# Side-chain changes in an antibody Fv against a DUF1508 protein

The target is a DUF1508 domain-containing protein from Nocardiaceae.

Target sequence: MDTATRVDTIRVYRDSLGEWRWTRRAPAGPTIAESPSGWADEATCRAAARIANPDTNYRIETARD

Starting Fv, with the heavy chain (HC) and light chain (LC) each numbered sequentially: VH: QVQLVQSGAEVKKPGASVKVSCKASGYTFTSHAINWVRQAPGQGLEWMGDISPRFGVAQYDKKFQGRVTMTRDTSISTAYMELSRLRSDDTAVYYCARNFGYYGGEYSEQVWGQGTTVTVSS VL: DIQMTQSPSFLSASVGDRVTITCRASQGIFDALAWYQQKPEKAPKRLIYAASKLDSGVPSRFSGSGSGTEFTLTISSLQPEDFATYYCQQSIARPLTFGQGTKLEIK

Every structure here is predicted, and every binding outcome is computed rather than measured.

## The surface around target W39

The first mutant changes the starting design, our initial reference, by LC I92A. The isoleucine, in CDR-L3, rests against target W39 and the helix residues A48 and I51. Per the model, I92A probably lowers affinity, so isoleucine stays. The mutant has no reliable pose, but alanine is likely too short to cover this hydrophobic patch.

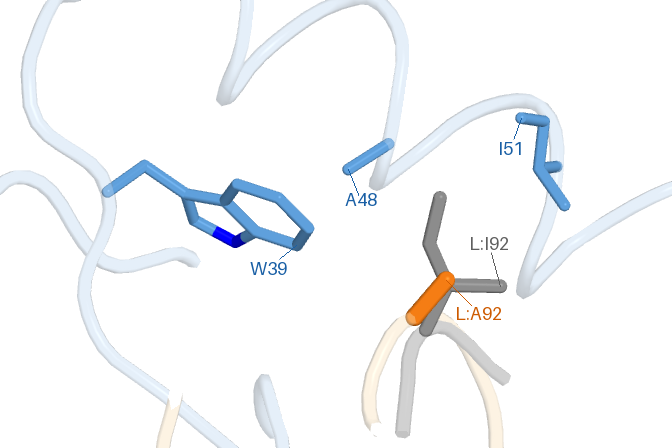
LC I92A, with the old side chain in gray, the new one in orange, and target W39, A48 and I51 in blue. Only one of the repeated predictions is pictured each time, with dashes for its possible hydrogen bonds; the description keeps to bonds found in a majority of the models.

HC Y103E replaces a CDR-H3 tyrosine that also lies against target W39. This mutant's predicted binding is weaker than that of the reference. Its placement is uncertain, though a charged carboxylate is plausibly a poor substitute for a ring beside tryptophan.

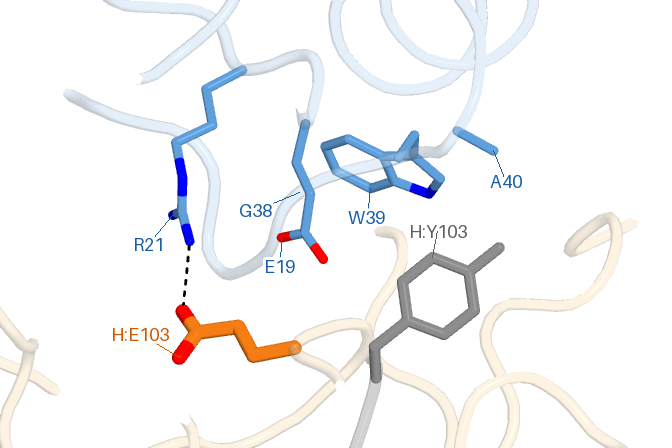
HC Y103E with target E19, R21, G38, W39 and A40.

HC G101Y puts a large ring on a CDR-H3 glycine that only grazes target S37. With the reference as the baseline, G101Y lowers predicted affinity. The new contacts are unresolved. The loop may lack room for tyrosine, or may need glycine's backbone freedom.

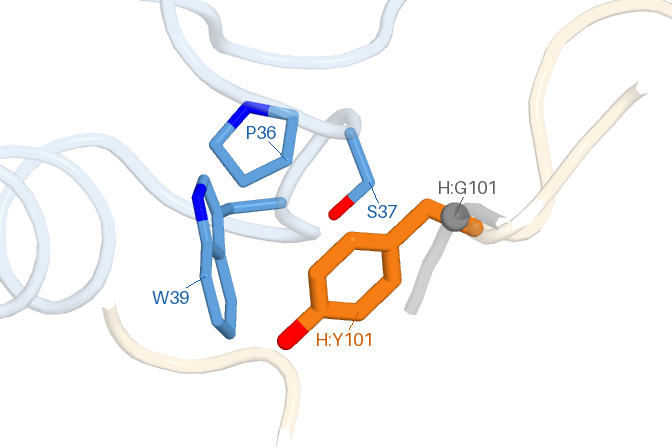
HC G101Y, laid onto the reference pose, with target P36, S37 and W39.

## The heavy chain and the target's strands

HC F55Y adds a hydroxyl to a CDR-H2 ring that leans on target E34. Predicted affinity is about level with the reference, which keeps phenylalanine. The model cannot place the mutant with confidence, but the shared ring may serve equally in both.

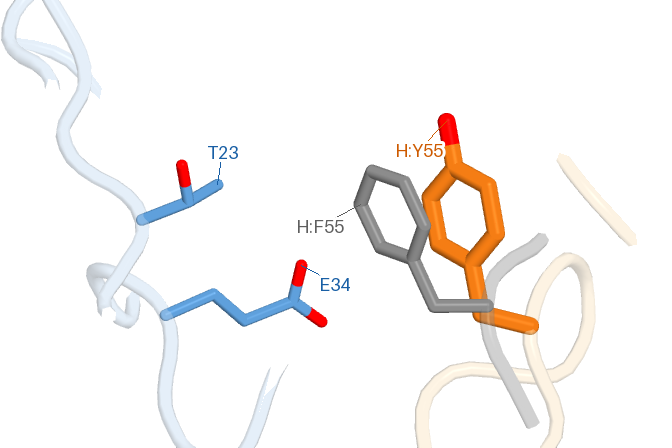
HC F55Y with target T23 and E34.

HC V57A trims a CDR-H2 valine that has no consistent contact with the target. Modelled binding deteriorates versus the reference. No dependable pose emerges, and the starting contacts do not explain the loss.

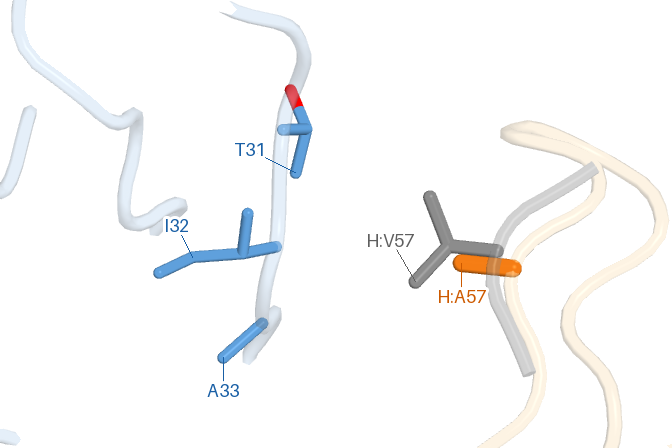
HC V57A with target T31, I32 and A33.

HC S108Y enlarges a CDR-H3 serine that likewise lacks a steady target contact. With S108Y, predicted binding improves, and this mutant becomes the reference. The tyrosine lies against target E19 and hydrogen-bonds to it. HC Y103 also gains packing with E19 and a hydrogen bond to the backbone of target A40. The longer side chain seems to span a gap that serine cannot, and may help settle the rest of the loop.

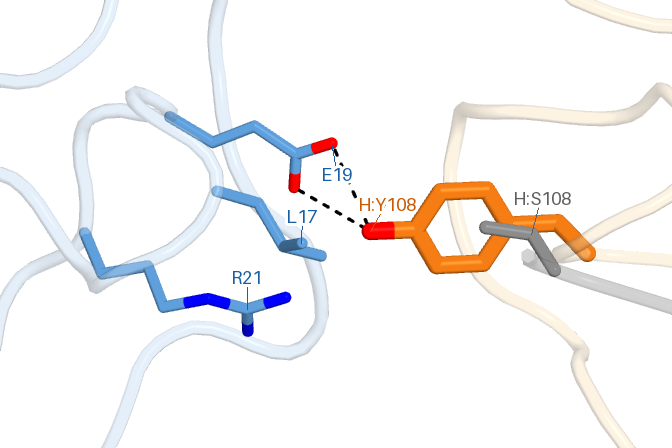
HC S108Y with target L17, E19 and R21.

## The target segment from E34 to W39

LC R94A removes a CDR-L3 arginine that hydrogen-bonds to the backbone of target E34 and rests on P36. Per the model, R94A probably lowers affinity a great deal. The resulting pose is uncertain, but alanine has neither the reach nor the side-chain donors of arginine, so both interactions are presumably lost.

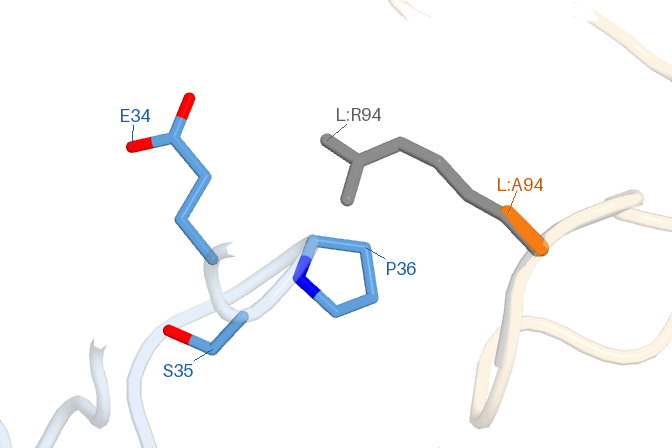
LC R94A, laid onto the reference pose, with target E34, S35 and P36.

HC Y102E changes a CDR-H3 residue whose backbone hydrogen-bonds to target S37 and whose ring meets W39. This mutant's computed binding is far weaker than that of the reference, and it has no trustworthy pose. Glutamate may pack poorly on the tryptophan, and its charge may be unwelcome on a target face that already carries E19 and E34.

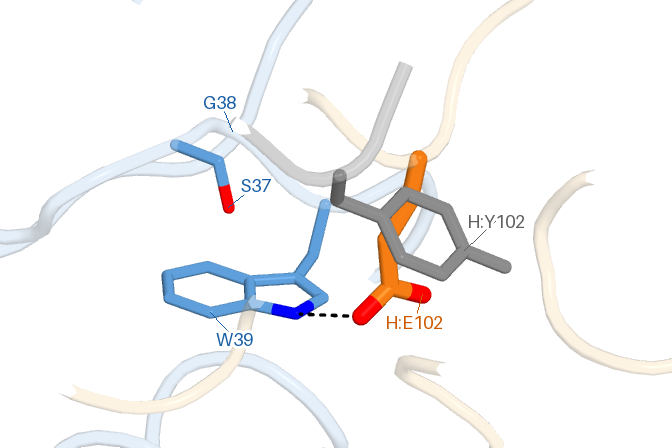
HC Y102E with target S37, G38 and W39.

LC S91G removes the side chain of a CDR-L3 serine that just brushes target P36. Against the reference, S91G raises predicted affinity, and it is carried forward alongside HC S108Y. Glycine makes only faint contact with target P36 and W39, while nearby LC A93 gains packing on target I51. The benefit is probably indirect, with a smaller, more flexible residue letting the loop sit closer.

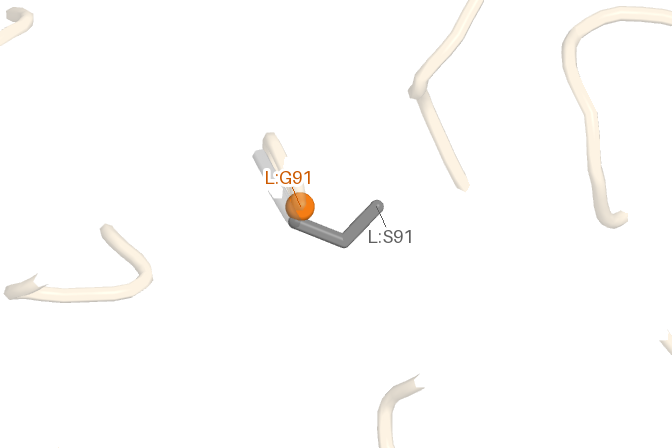
LC S91G, with no target residue close enough to be drawn.

## The light chain near the target's helix

LC A93I enlarges the CDR-L3 alanine that now touches target I51 and A52. Predicted affinity is greatly diminished versus the reference. The model finds no convincing arrangement for the mutant. Alanine likely fills the available space already, so a branched side chain would crowd the helix despite being hydrophobic.

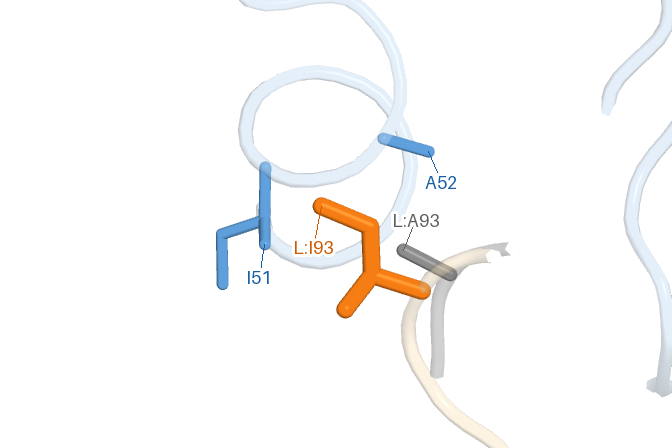
LC A93I with target I51 and A52.

LC F30Y adds a hydroxyl to the CDR-L1 phenylalanine that lies on target A47. Modelled binding falls below that of the reference. The tyrosine still meets A47 and also reaches target I51, so the contacts alone do not explain the result. One possibility is that the hydroxyl sheds water without finding a polar partner.

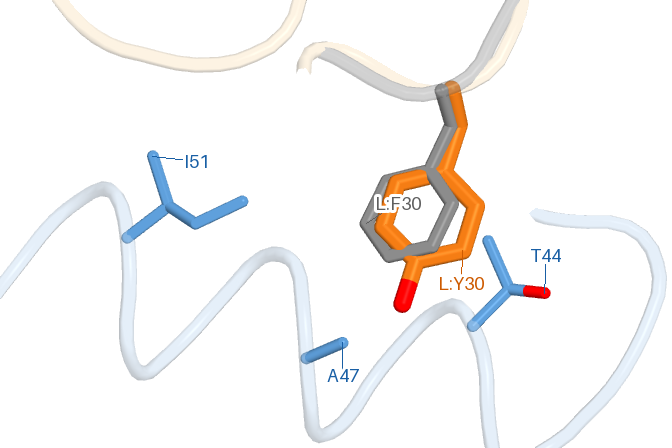
LC F30Y with target T44, A47 and I51.

LC G91D puts an acid in place of the glycine that skims target P36 and W39. With G91D, predicted binding weakens sharply, and glycine stays. No pose is well supported. The ranking of glycine over serine, with aspartate poor, suggests a tight space where bulk is costly and a buried charge more so.

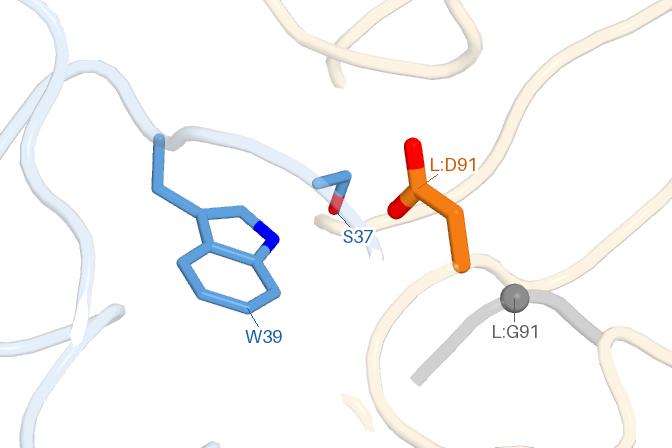
LC G91D with target S37 and W39.

## CDR-H3 between target W39 and L17

HC Y102K places a lysine where tyrosine contacts target W39 and makes a backbone hydrogen bond to S37. Per the model, Y102K probably boosts affinity, and it joins HC S108Y and LC S91G in the reference. Lysine keeps both interactions and adds packing against S37.

Contacts shift along the loop too. HC Y103 gives up target E19 and A40, gaining a hydrogen bond to target R21 and packing on R21 and P36, while HC Y108 loses its hydrogen bond to E19. Lysine's flexible carbon chain may lie along the tryptophan and let the loop reseat, and its positive charge may suit this rather acidic face.

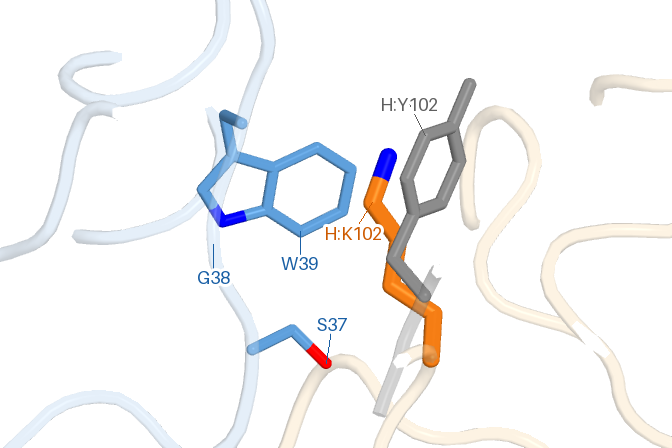
HC Y102K with target S37, G38 and W39.

HC K102F exchanges that lysine, with its contacts to target S37 and W39, for a plain aromatic ring. This mutant's predicted binding is far weaker than that of the reference. Phenylalanine only grazes target S37 and G38, and HC Y103 loses its hold on target R21 and P36. A ring is evidently not enough. The position may prefer a packing surface with a hydrogen-bond donor at its tip, which lysine and tyrosine both offer.

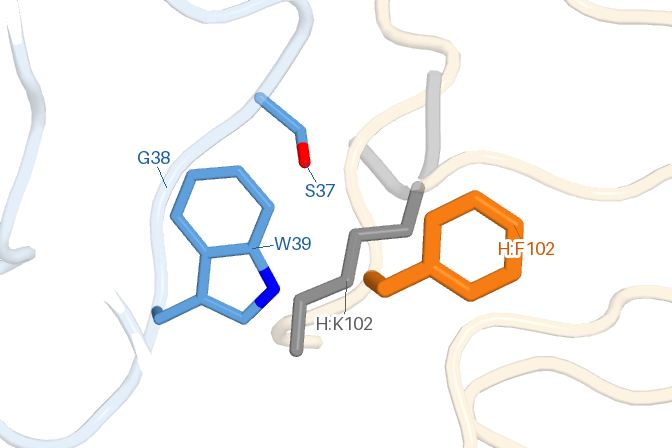
HC K102F with target S37, G38 and W39.

HC Y108G strips away a tyrosine that, in the current reference, rests on target L17. Relative to that baseline, Y108G greatly lowers computed affinity. Glycine makes no lasting contact, and HC Y103 again loses target R21 and P36. Since tyrosine outranks both serine and glycine, its ring probably braces CDR-H3 as well as touching the target.

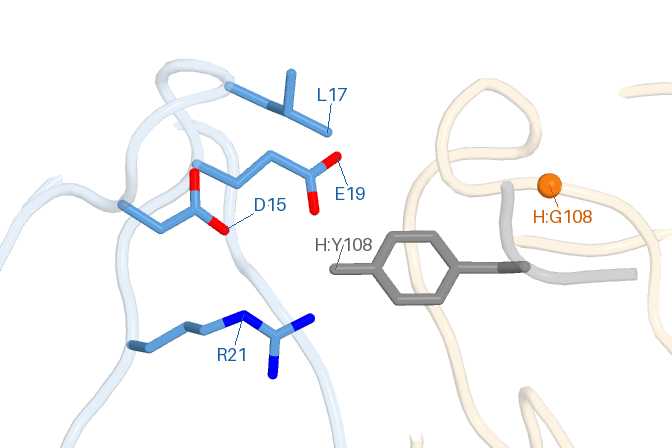
HC Y108G with target D15, L17, E19 and R21.

## Both chains at target E34

LC R94D reverses the charge of the arginine that contacts target P36 and the backbone of E34. Predicted affinity is severely diminished versus the reference. The mutant cannot be placed reliably. Like alanine, aspartate lacks arginine's length and donors, and it may also repel target E34.

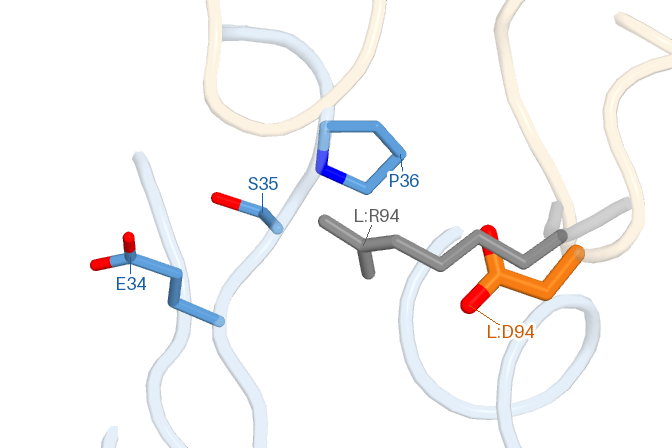
LC R94D, laid onto the reference pose, with target E34, S35 and P36.

HC F55Y is now made in the current reference, where phenylalanine still lies against target E34. Modelled binding holds about steady, and phenylalanine is kept. Tyrosine preserves the E34 contact and adds one with target T31, to no clear benefit. As before, the ring seems to matter more than its hydroxyl.

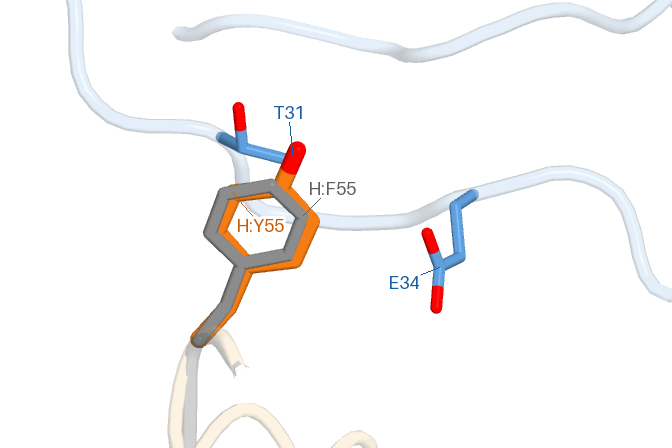
HC F55Y with target T31 and E34.

## The whole interface

The best design in the series combines HC Y102K, HC S108Y and LC S91G. It has a confidently modelled interface and is predicted to bind far better than the start.

Final Fv: VH: QVQLVQSGAEVKKPGASVKVSCKASGYTFTSHAINWVRQAPGQGLEWMGDISPRFGVAQYDKKFQGRVTMTRDTSISTAYMELSRLRSDDTAVYYCARNFGKYGGEYYEQVWGQGTTVTVSS VL: DIQMTQSPSFLSASVGDRVTITCRASQGIFDALAWYQQKPEKAPKRLIYAASKLDSGVPSRFSGSGSGTEFTLTISSLQPEDFATYYCQQGIARPLTFGQGTKLEIK

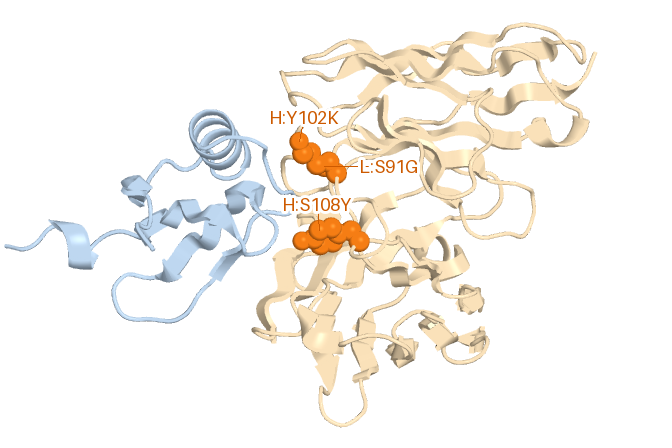
The final complex, with the target in pale blue, the binder in pale orange and the side chains that differ from the start as orange spheres.

The predictions favor a binder that surrounds the target's P36 to W39 loop with CDR-H3 and CDR-L3. Toward the helix, they favor closely fitted hydrophobic side chains: isoleucine at LC 92, a small alanine at LC 93 and phenylalanine at LC 30. Glycine suits LC 91, where its backbone hydrogen-bonds to target S37 in the final model, and arginine at LC 94 reaches the backbone of target E34.

In CDR-H3, they favor glycine at HC 101, lysine at HC 102, and tyrosines at HC 103 and HC 108, facing target R21 and L17 respectively. In CDR-H2, either phenylalanine or tyrosine serves at HC 55, and valine is preferred over alanine at HC 57, which touches target I32 in the final model.

The predictions disfavor acids at HC 102, HC 103, LC 91 and LC 94, and added bulk at HC 101, LC 91 and LC 93. They also count against phenylalanine at HC 102, a hydroxyl on the LC 30 ring, and trimming the large side chains at LC 92, LC 94 and HC 108.